Biochemist: Which surface of the target does this minibinder cover? The target is a DUF6306 domain-containing protein from Pseudomonadales.

Target sequence: MTTPQSPLNTPEGQAQLLQDLLSAERAGAKVAGESLQQPCTPEQRQLLEQVRQGEIESCKLLLNCLQHLGLEPNKDTGAFYGKAMAIESLDERLPFIDRGQQWVIRKLREYLPGCQDPLLRSELQRMLLIHEENSAASHA

Starting binder, 69 residues: MSIMEGFTDDEVEILYEGYLAVKRGDEEGVAALAARGFSPKSMAFILDMFDDPLLAELERAYRERQRRR

Here is the predicted structure of the unmutated complex.
Amino acid sequence: MTTPQSPLNTPEGQAQLLQDLLSAERAGAKVAGESLQQPCTPEQRQLLEQVRQGEIESCKLLLNCLQHLGLEPNKDTGAFYGKAMAIESLDERLPFIDRGQQWVIRKLREYLPGCQDPLLRSELQRMLLIHEENSAASHA
Amino acid sequence: MSIMEGFTDDEVEILYEGYLAVKRGDEEGVAALAARGFSPKSMAFILDMFDDPLLAELERAYRERQRRR
Repeated sequence: MTTPQSPLNTPEGQAQLLQDLLSAERAGAKVAGESLQQPCTPEQRQLLEQVRQGEIESCKLLLNCLQHLGLEPNKDTGAFYGKAMAIESLDERLPFIDRGQQWVIRKLREYLPGCQDPLLRSELQRMLLIHEENSAASHA
Repeated sequence: MSIMEGFTDDEVEILYEGYLAVKRGDEEGVAALAARGFSPKSMAFILDMFDDPLLAELERAYRERQRRR
């Protein structure tokens, strides 16, 4: 079920998790938006639009969490954007994007059972649902 | 599916009016909008993600709401 205590349950770990997720969602939204500029099948377009919407909404949810904790969003970018855009084929890039979504799902499932803050729980549970739905759509 | 489905009517108003206030350098306008919702840094973060097509969607959603009022 839930894991035991982890660095994610400390104030420093919580802040780092939220900033890492925000960095990933910002990168993912950009990847999805730029992917839509390539020739897409109707199915690829629909999936990319759904993913983009979910990642932008997730950025909003994470910003609410940071503001609630009195933290400012950082502007760090991880390696995800460059790696995703180096994959020229959408047929291969979309599974790579989904692996990023699965990473977010794992982080949220690891964190939420120990989360006692009602605002964080509410926002992050919504974020988890978004990603579960989008990852399921990627496999349909 | 519209990007704006993840935002309430108030959030759409705040973001679009915030976009305009930033463009015209209206610091007091930005501060007034931030008191209603997103901090100035959060507004800037979100709006920085909006390319021209998304700004057009934001504007369309804003104008649709204005017609209903």

Structural biologist: A mostly helical face, where the target's hydrophobic L22, I56, C59 and L63 lie among the charged R26, R52, K60 and E72. The binder covers it with helix 3, nearby loops and parts of helices 1 and 4. All structures and binding outcomes here are computed, and only experiments could confirm them.

Biochemist: What does the first mutation, E27→R in the binder's helix 2, do?

Structural biologist: Predicted binding is essentially unchanged. Neither glutamate nor arginine keeps any lasting contact with the target, which probably explains why reversing the charge matters so little. The starting design remains the current lead.

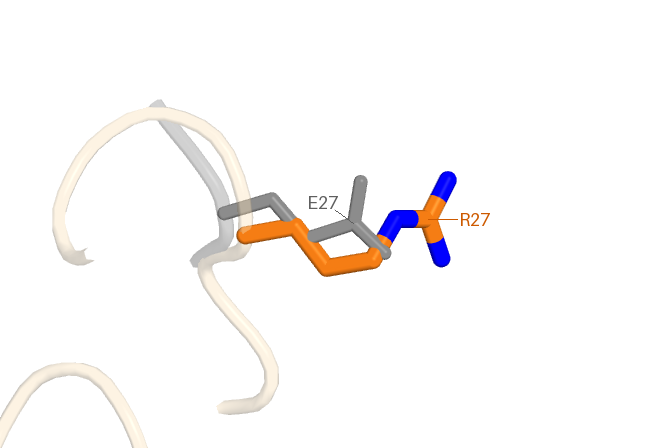
E27→R, with the old side chain gray and the new one orange; target residues, blue in close-ups, are too distant to appear here. Each close-up shows one of several predicted models, with close polar atoms joined by dashes; a bond that most other predictions lack is treated as absent in the text.

Biochemist: And L54→M, in helix 4?

Structural biologist: It ranks about level with the current lead, so leucine stays. Leucine rests against the target's R52, and the longer, flexible methionine also reaches I56. Meanwhile, binder I3 loses touch with target Q53, possibly offsetting that gain.

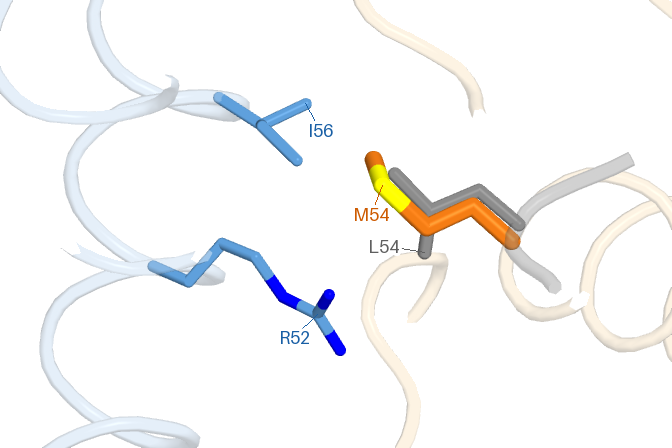
L54→M beside target R52 and I56.

Biochemist: What about M1→Y, in the N-terminal loop?

Structural biologist: Predicted binding is weaker. Methionine lies against the target's Q50 and Q53, whereas tyrosine only grazes them. A rigid ring may follow this surface less easily than a flexible chain.

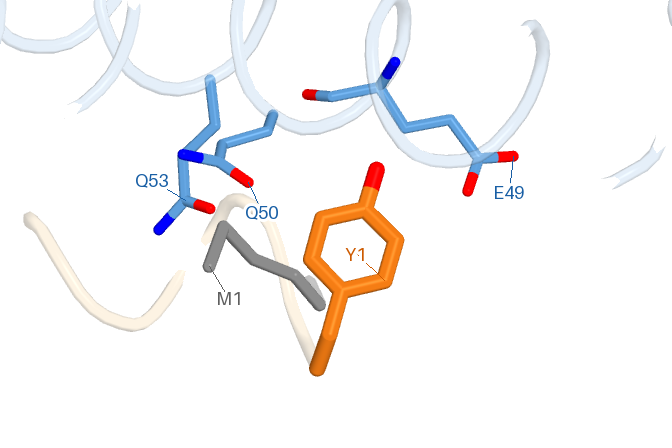
M1→Y with target E49, Q50 and Q53.

Biochemist: How does M1→F fare?

Structural biologist: It also ranks lower than the current lead. Phenylalanine keeps the packing against target Q50 and Q53, so lost contacts don't explain this result. Methionine is retained over both aromatics.

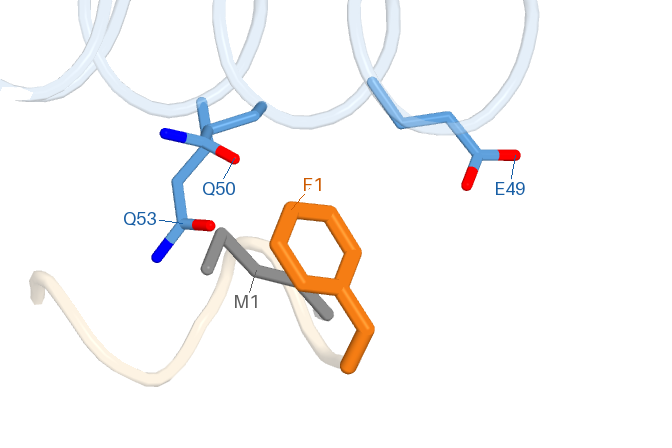
M1→F near target E49, Q50 and Q53.

Biochemist: Further along that loop, what happens with F7→A?

Structural biologist: By the model, the design is far less likely to bind. Phenylalanine sits against target I56 and K60, and with alanine the binder cannot be placed reliably. A methyl group presumably cannot replace the ring's broad nonpolar surface.

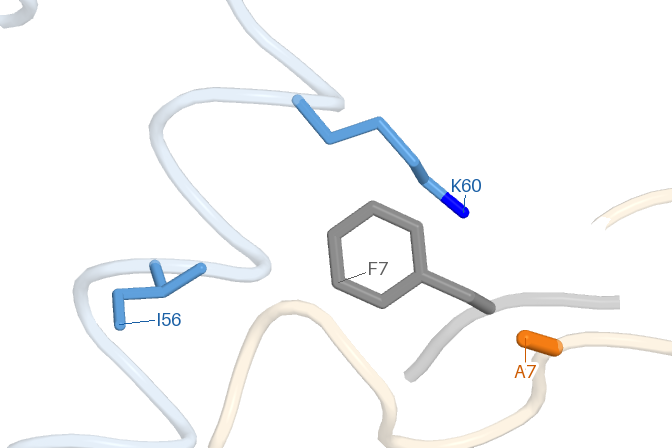
F7→A overlaid on the earlier design's pose, with target I56 and K60.

Biochemist: And F38→W, in the loop before helix 3?

Structural biologist: Predicted binding is improved, and this becomes the current lead. Tryptophan preserves phenylalanine's packing against target K60 and adds a hydrogen bond to N64. Its ring NH, which phenylalanine lacks, plausibly suits that polar neighbour. Nearby, target E72 gains a hydrogen bond from binder S39 and loses its salt bridge with binder K41.

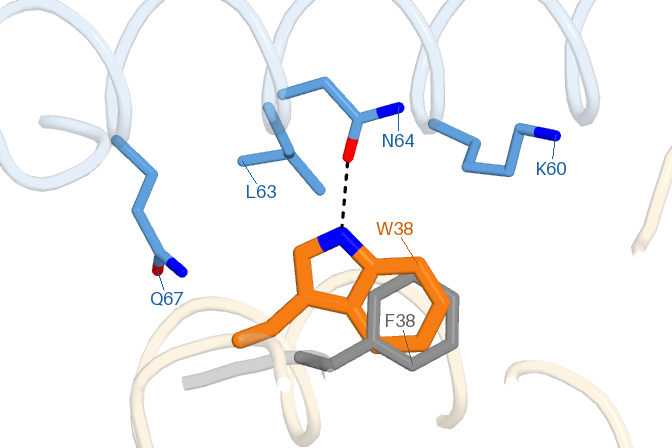
F38→W among target K60, L63, N64 and Q67.

Biochemist: With W38 carried forward, what does L54→F do?

Structural biologist: It ranks far lower. Phenylalanine keeps leucine's contact with target R52 and adds I56, while binder M49 picks up target R26. Those gains don't account for the drop, though the bulky ring may fit poorly here.

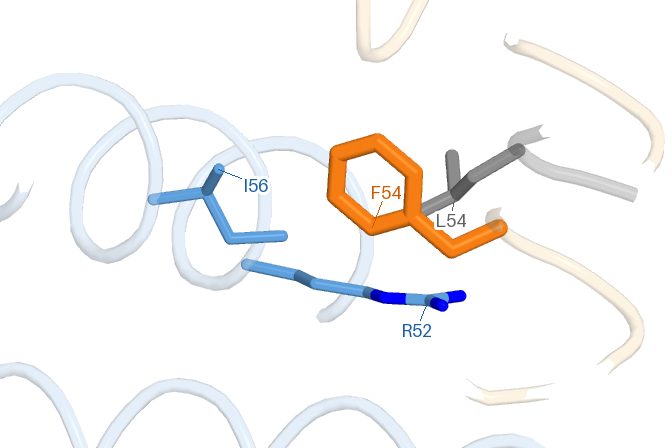
L54→F alongside target R52 and I56.

Biochemist: What comes of E11→L, in helix 1?

Structural biologist: Predicted binding is sharply reduced. Glutamate lies along target K60 and forms a salt bridge with it. Leucine instead meets target Q53, and the binder shifts: its G6 loses a backbone hydrogen bond to K60, and its I3 leaves target I56. This suggests that E11 helps hold the binder in register.

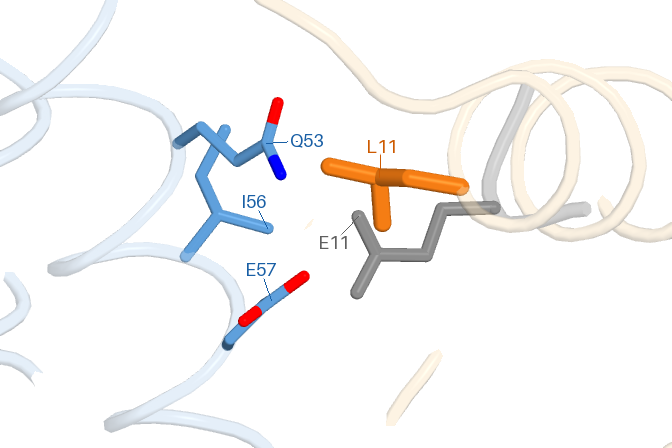
E11→L with target Q53, I56 and E57, the old binder overlaid on the new pose.

Biochemist: And E11→W?

Structural biologist: That ranks lower than the current lead. Tryptophan still leans on target K60 but cannot pair with its charge, and binder G6 and F7 both lose their contacts with that lysine. New packing elsewhere, including binder W38 against target L63, apparently doesn't compensate.

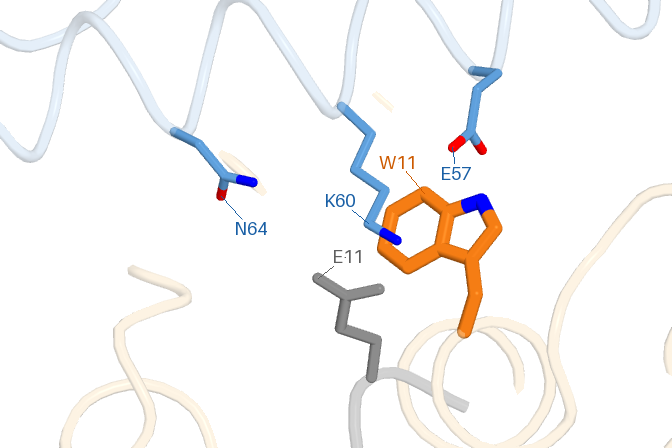
E11→W near target E57, K60 and N64.

Biochemist: This round brings D51→Q, in the loop after helix 3. What is the result?

Structural biologist: Much weaker predicted binding. Aspartate forms a salt bridge with target R52, while neutral glutamine finds no stable partner on the target. Binder F50 gains contact with target I56 and binder S42 loses target L63, but the missing charge pair seems the likeliest cause.

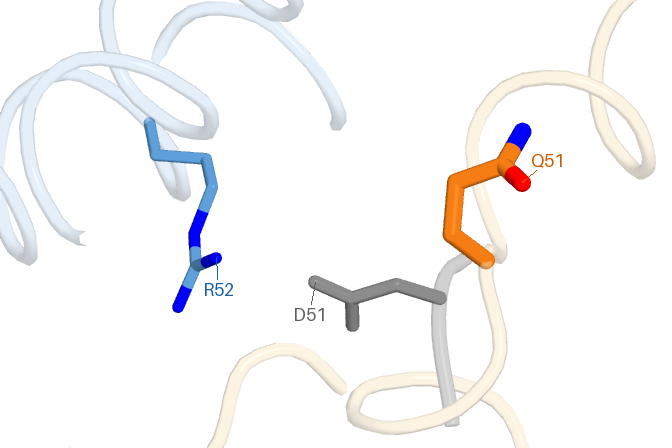
D51→Q beside target R52.

Biochemist: Back in the N-terminal loop, how does F7→Y do?

Structural biologist: It ranks far below the current lead. Tyrosine stays against target K60 but gives up I56, and binder K41 comes away from target E72. The only addition is a hydroxyl, so I infer that this site is particular about both shape and polarity.

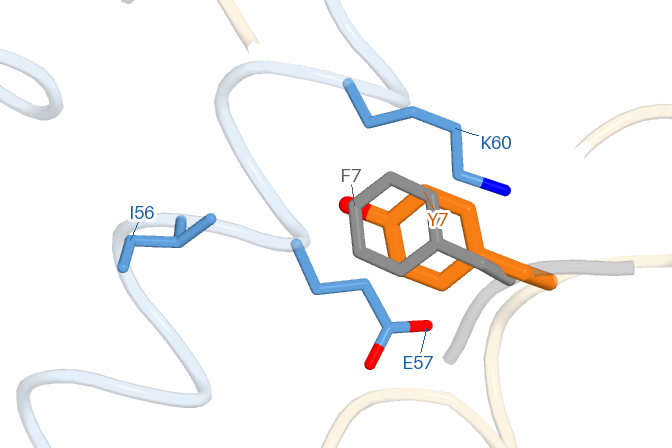
F7→Y with target I56, E57 and K60.

Biochemist: And F7→D?

Structural biologist: The model makes binding far less likely. The ring that covers target I56 and K60 is gone, and no dependable binding arrangement emerges. Aspartate could in principle pair with the lysine, but charge appears to be no substitute for nonpolar packing here.

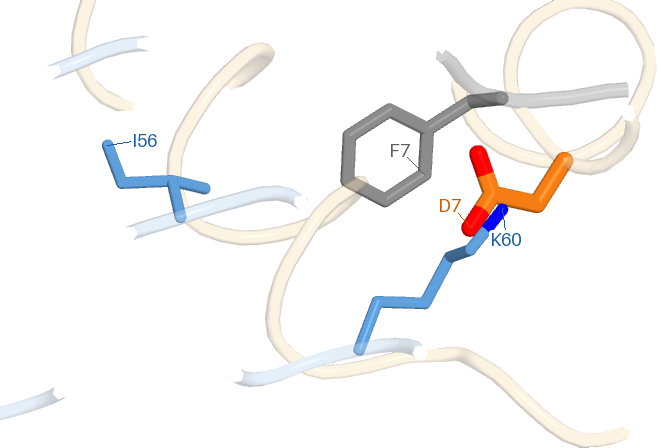
F7→D superimposed on the earlier design's pose, with target I56 and K60.

Biochemist: What does D51→S give?

Structural biologist: Predicted binding is greatly reduced. Serine merely brushes target R52, aspartate's salt-bridge partner, although binder K41 gains a hydrogen bond to the backbone of target P73. With both a longer and a shorter neutral residue faring badly, the negative charge looks important.

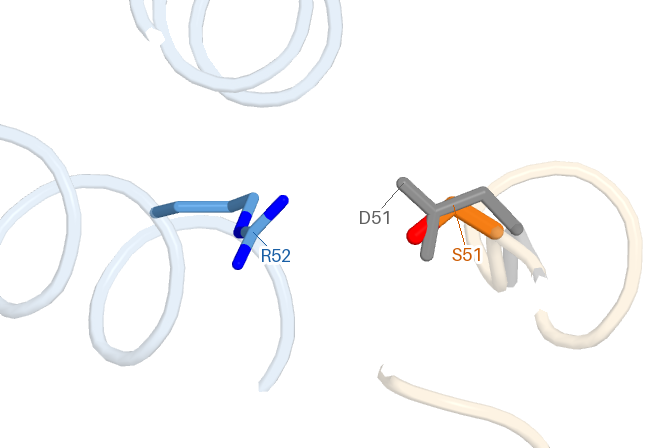
D51→S next to target R52.

Biochemist: How about L54→Q?

Structural biologist: The design ranks much lower. Glutamine trades leucine's packing against target R52 for a hydrogen bond to it. Arginine has a hydrocarbon stem as well as a charged tip, and nonpolar contact may be worth more here than a hydrogen bond that competes with water.

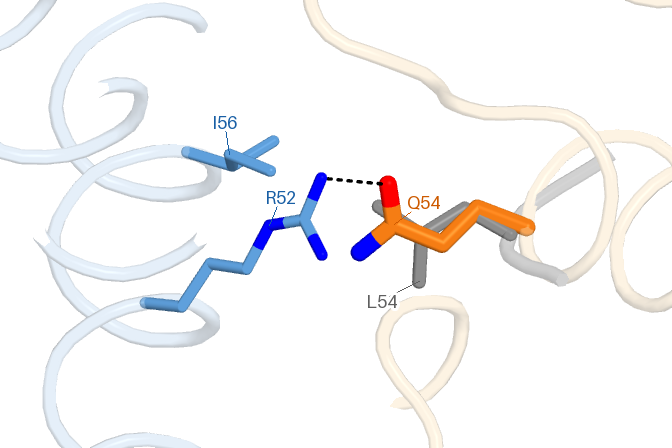
L54→Q near target R52 and I56.

Biochemist: What happens with E11→D?

Structural biologist: Predicted binding is far weaker. Aspartate keeps the salt bridge to target K60 but, being one methylene shorter, loses the packing. Since tryptophan offers packing without charge and also falls short, though by less, glutamate probably suits this position by supplying both.

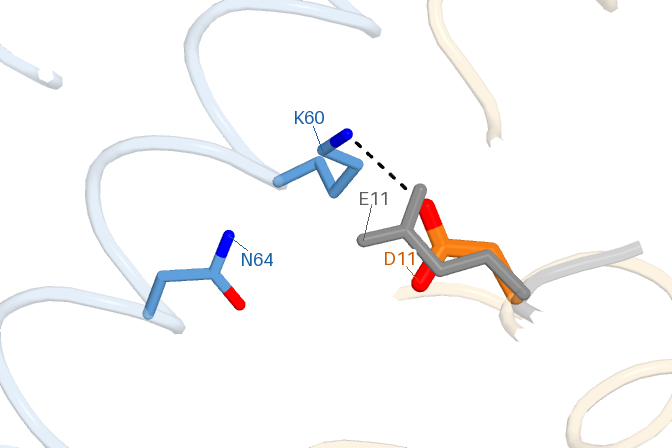
E11→D with target K60 and N64.

Biochemist: And F45→Y, in helix 3?

Structural biologist: It ranks lower. Phenylalanine nestles among target L22, R26, C59, L63 and P73. Tyrosine adds hydrogen bonds to the backbone of target K75 and D76, plus one from its own backbone to R26, but loses C59 and L63. Satisfying the hydroxyl may draw the ring off that hydrophobic patch.

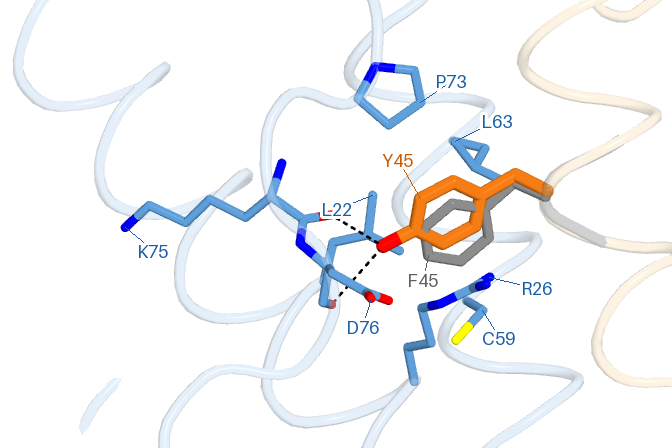
F45→Y among target L22, R26, C59, L63, P73, K75 and D76.

Biochemist: Where does L54→I rank?

Structural biologist: Higher, so it joins W38 in the current lead. Isoleucine rests against target R52 just as leucine does, leaving no obvious explanation in the contacts. Its different branching may fit better at a position that seems to prefer nonpolar, non-aromatic side chains.

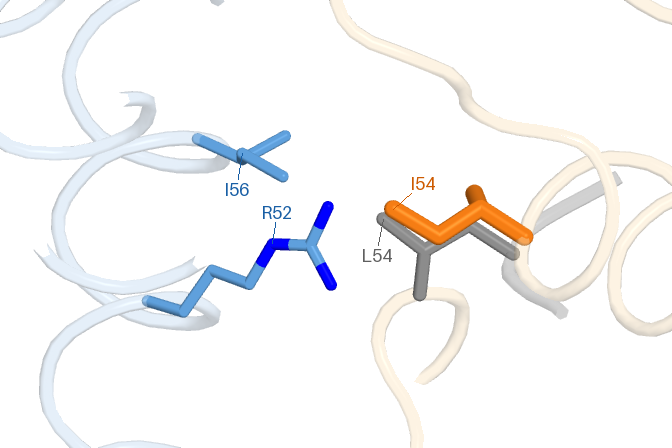
L54→I beside target R52 and I56.

Biochemist: On that background, what does S2→T do in the N-terminal loop?

Structural biologist: Predicted binding stays about the same, and serine is kept. Both residues only skim target Q53, so the extra methyl group probably has little to engage.

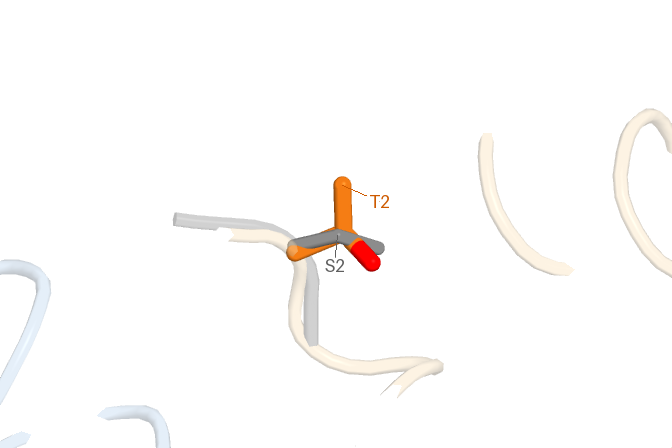
S2→T, with no target residue near enough to be shown.

Biochemist: Which design is best overall?

Structural biologist: The one carrying F38→W and L54→I. It ranks far higher than the start, and its interface is predicted with confidence.

Final binder: MSIMEGFTDDEVEILYEGYLAVKRGDEEGVAALAARGWSPKSMAFILDMFDDPILAELERAYRERQRRR

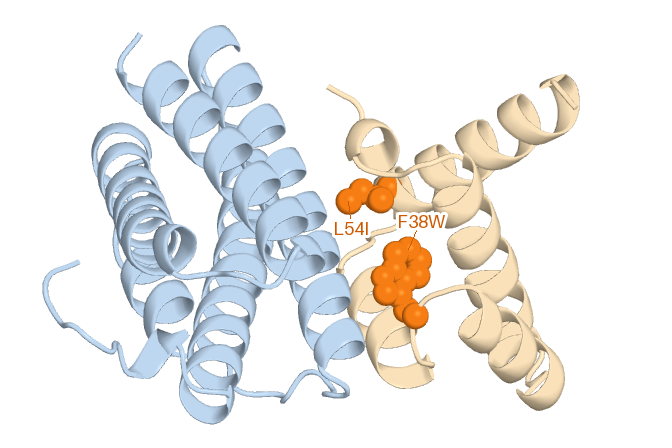
The final complex, with the target pale blue, the binder pale orange and the side chains from F38→W and L54→I as orange spheres.

Biochemist: So what does this target want from a binder?

Structural biologist: The predictions favor surrounding target K60. Binder F7 packs against it and target I56, E11 supplies both reach and negative charge, and G6 offers a backbone hydrogen bond. Binder W38 adds a ring that also hydrogen-bonds to target N64.

Along helix 3, they favor phenylalanine at 45 on the patch around target C59 and L63. Binder I46 and M49 share that patch, and binder D48 pairs with target R26, though no round tests those three. At target R52, they favor aspartate at binder position 51 and an aliphatic side chain at 54, with isoleucine the best of those tried.

They disfavor removing the ring at 7, adding a hydroxyl at 7 or 45, shortening or neutralizing E11, neutralizing D51, placing aromatics at 1, and putting phenylalanine or glutamine at 54. An added hydrogen bond accompanies stronger predicted binding at 38, where the original packing survives, but weaker predicted binding at 45 and 54, where packing is given up.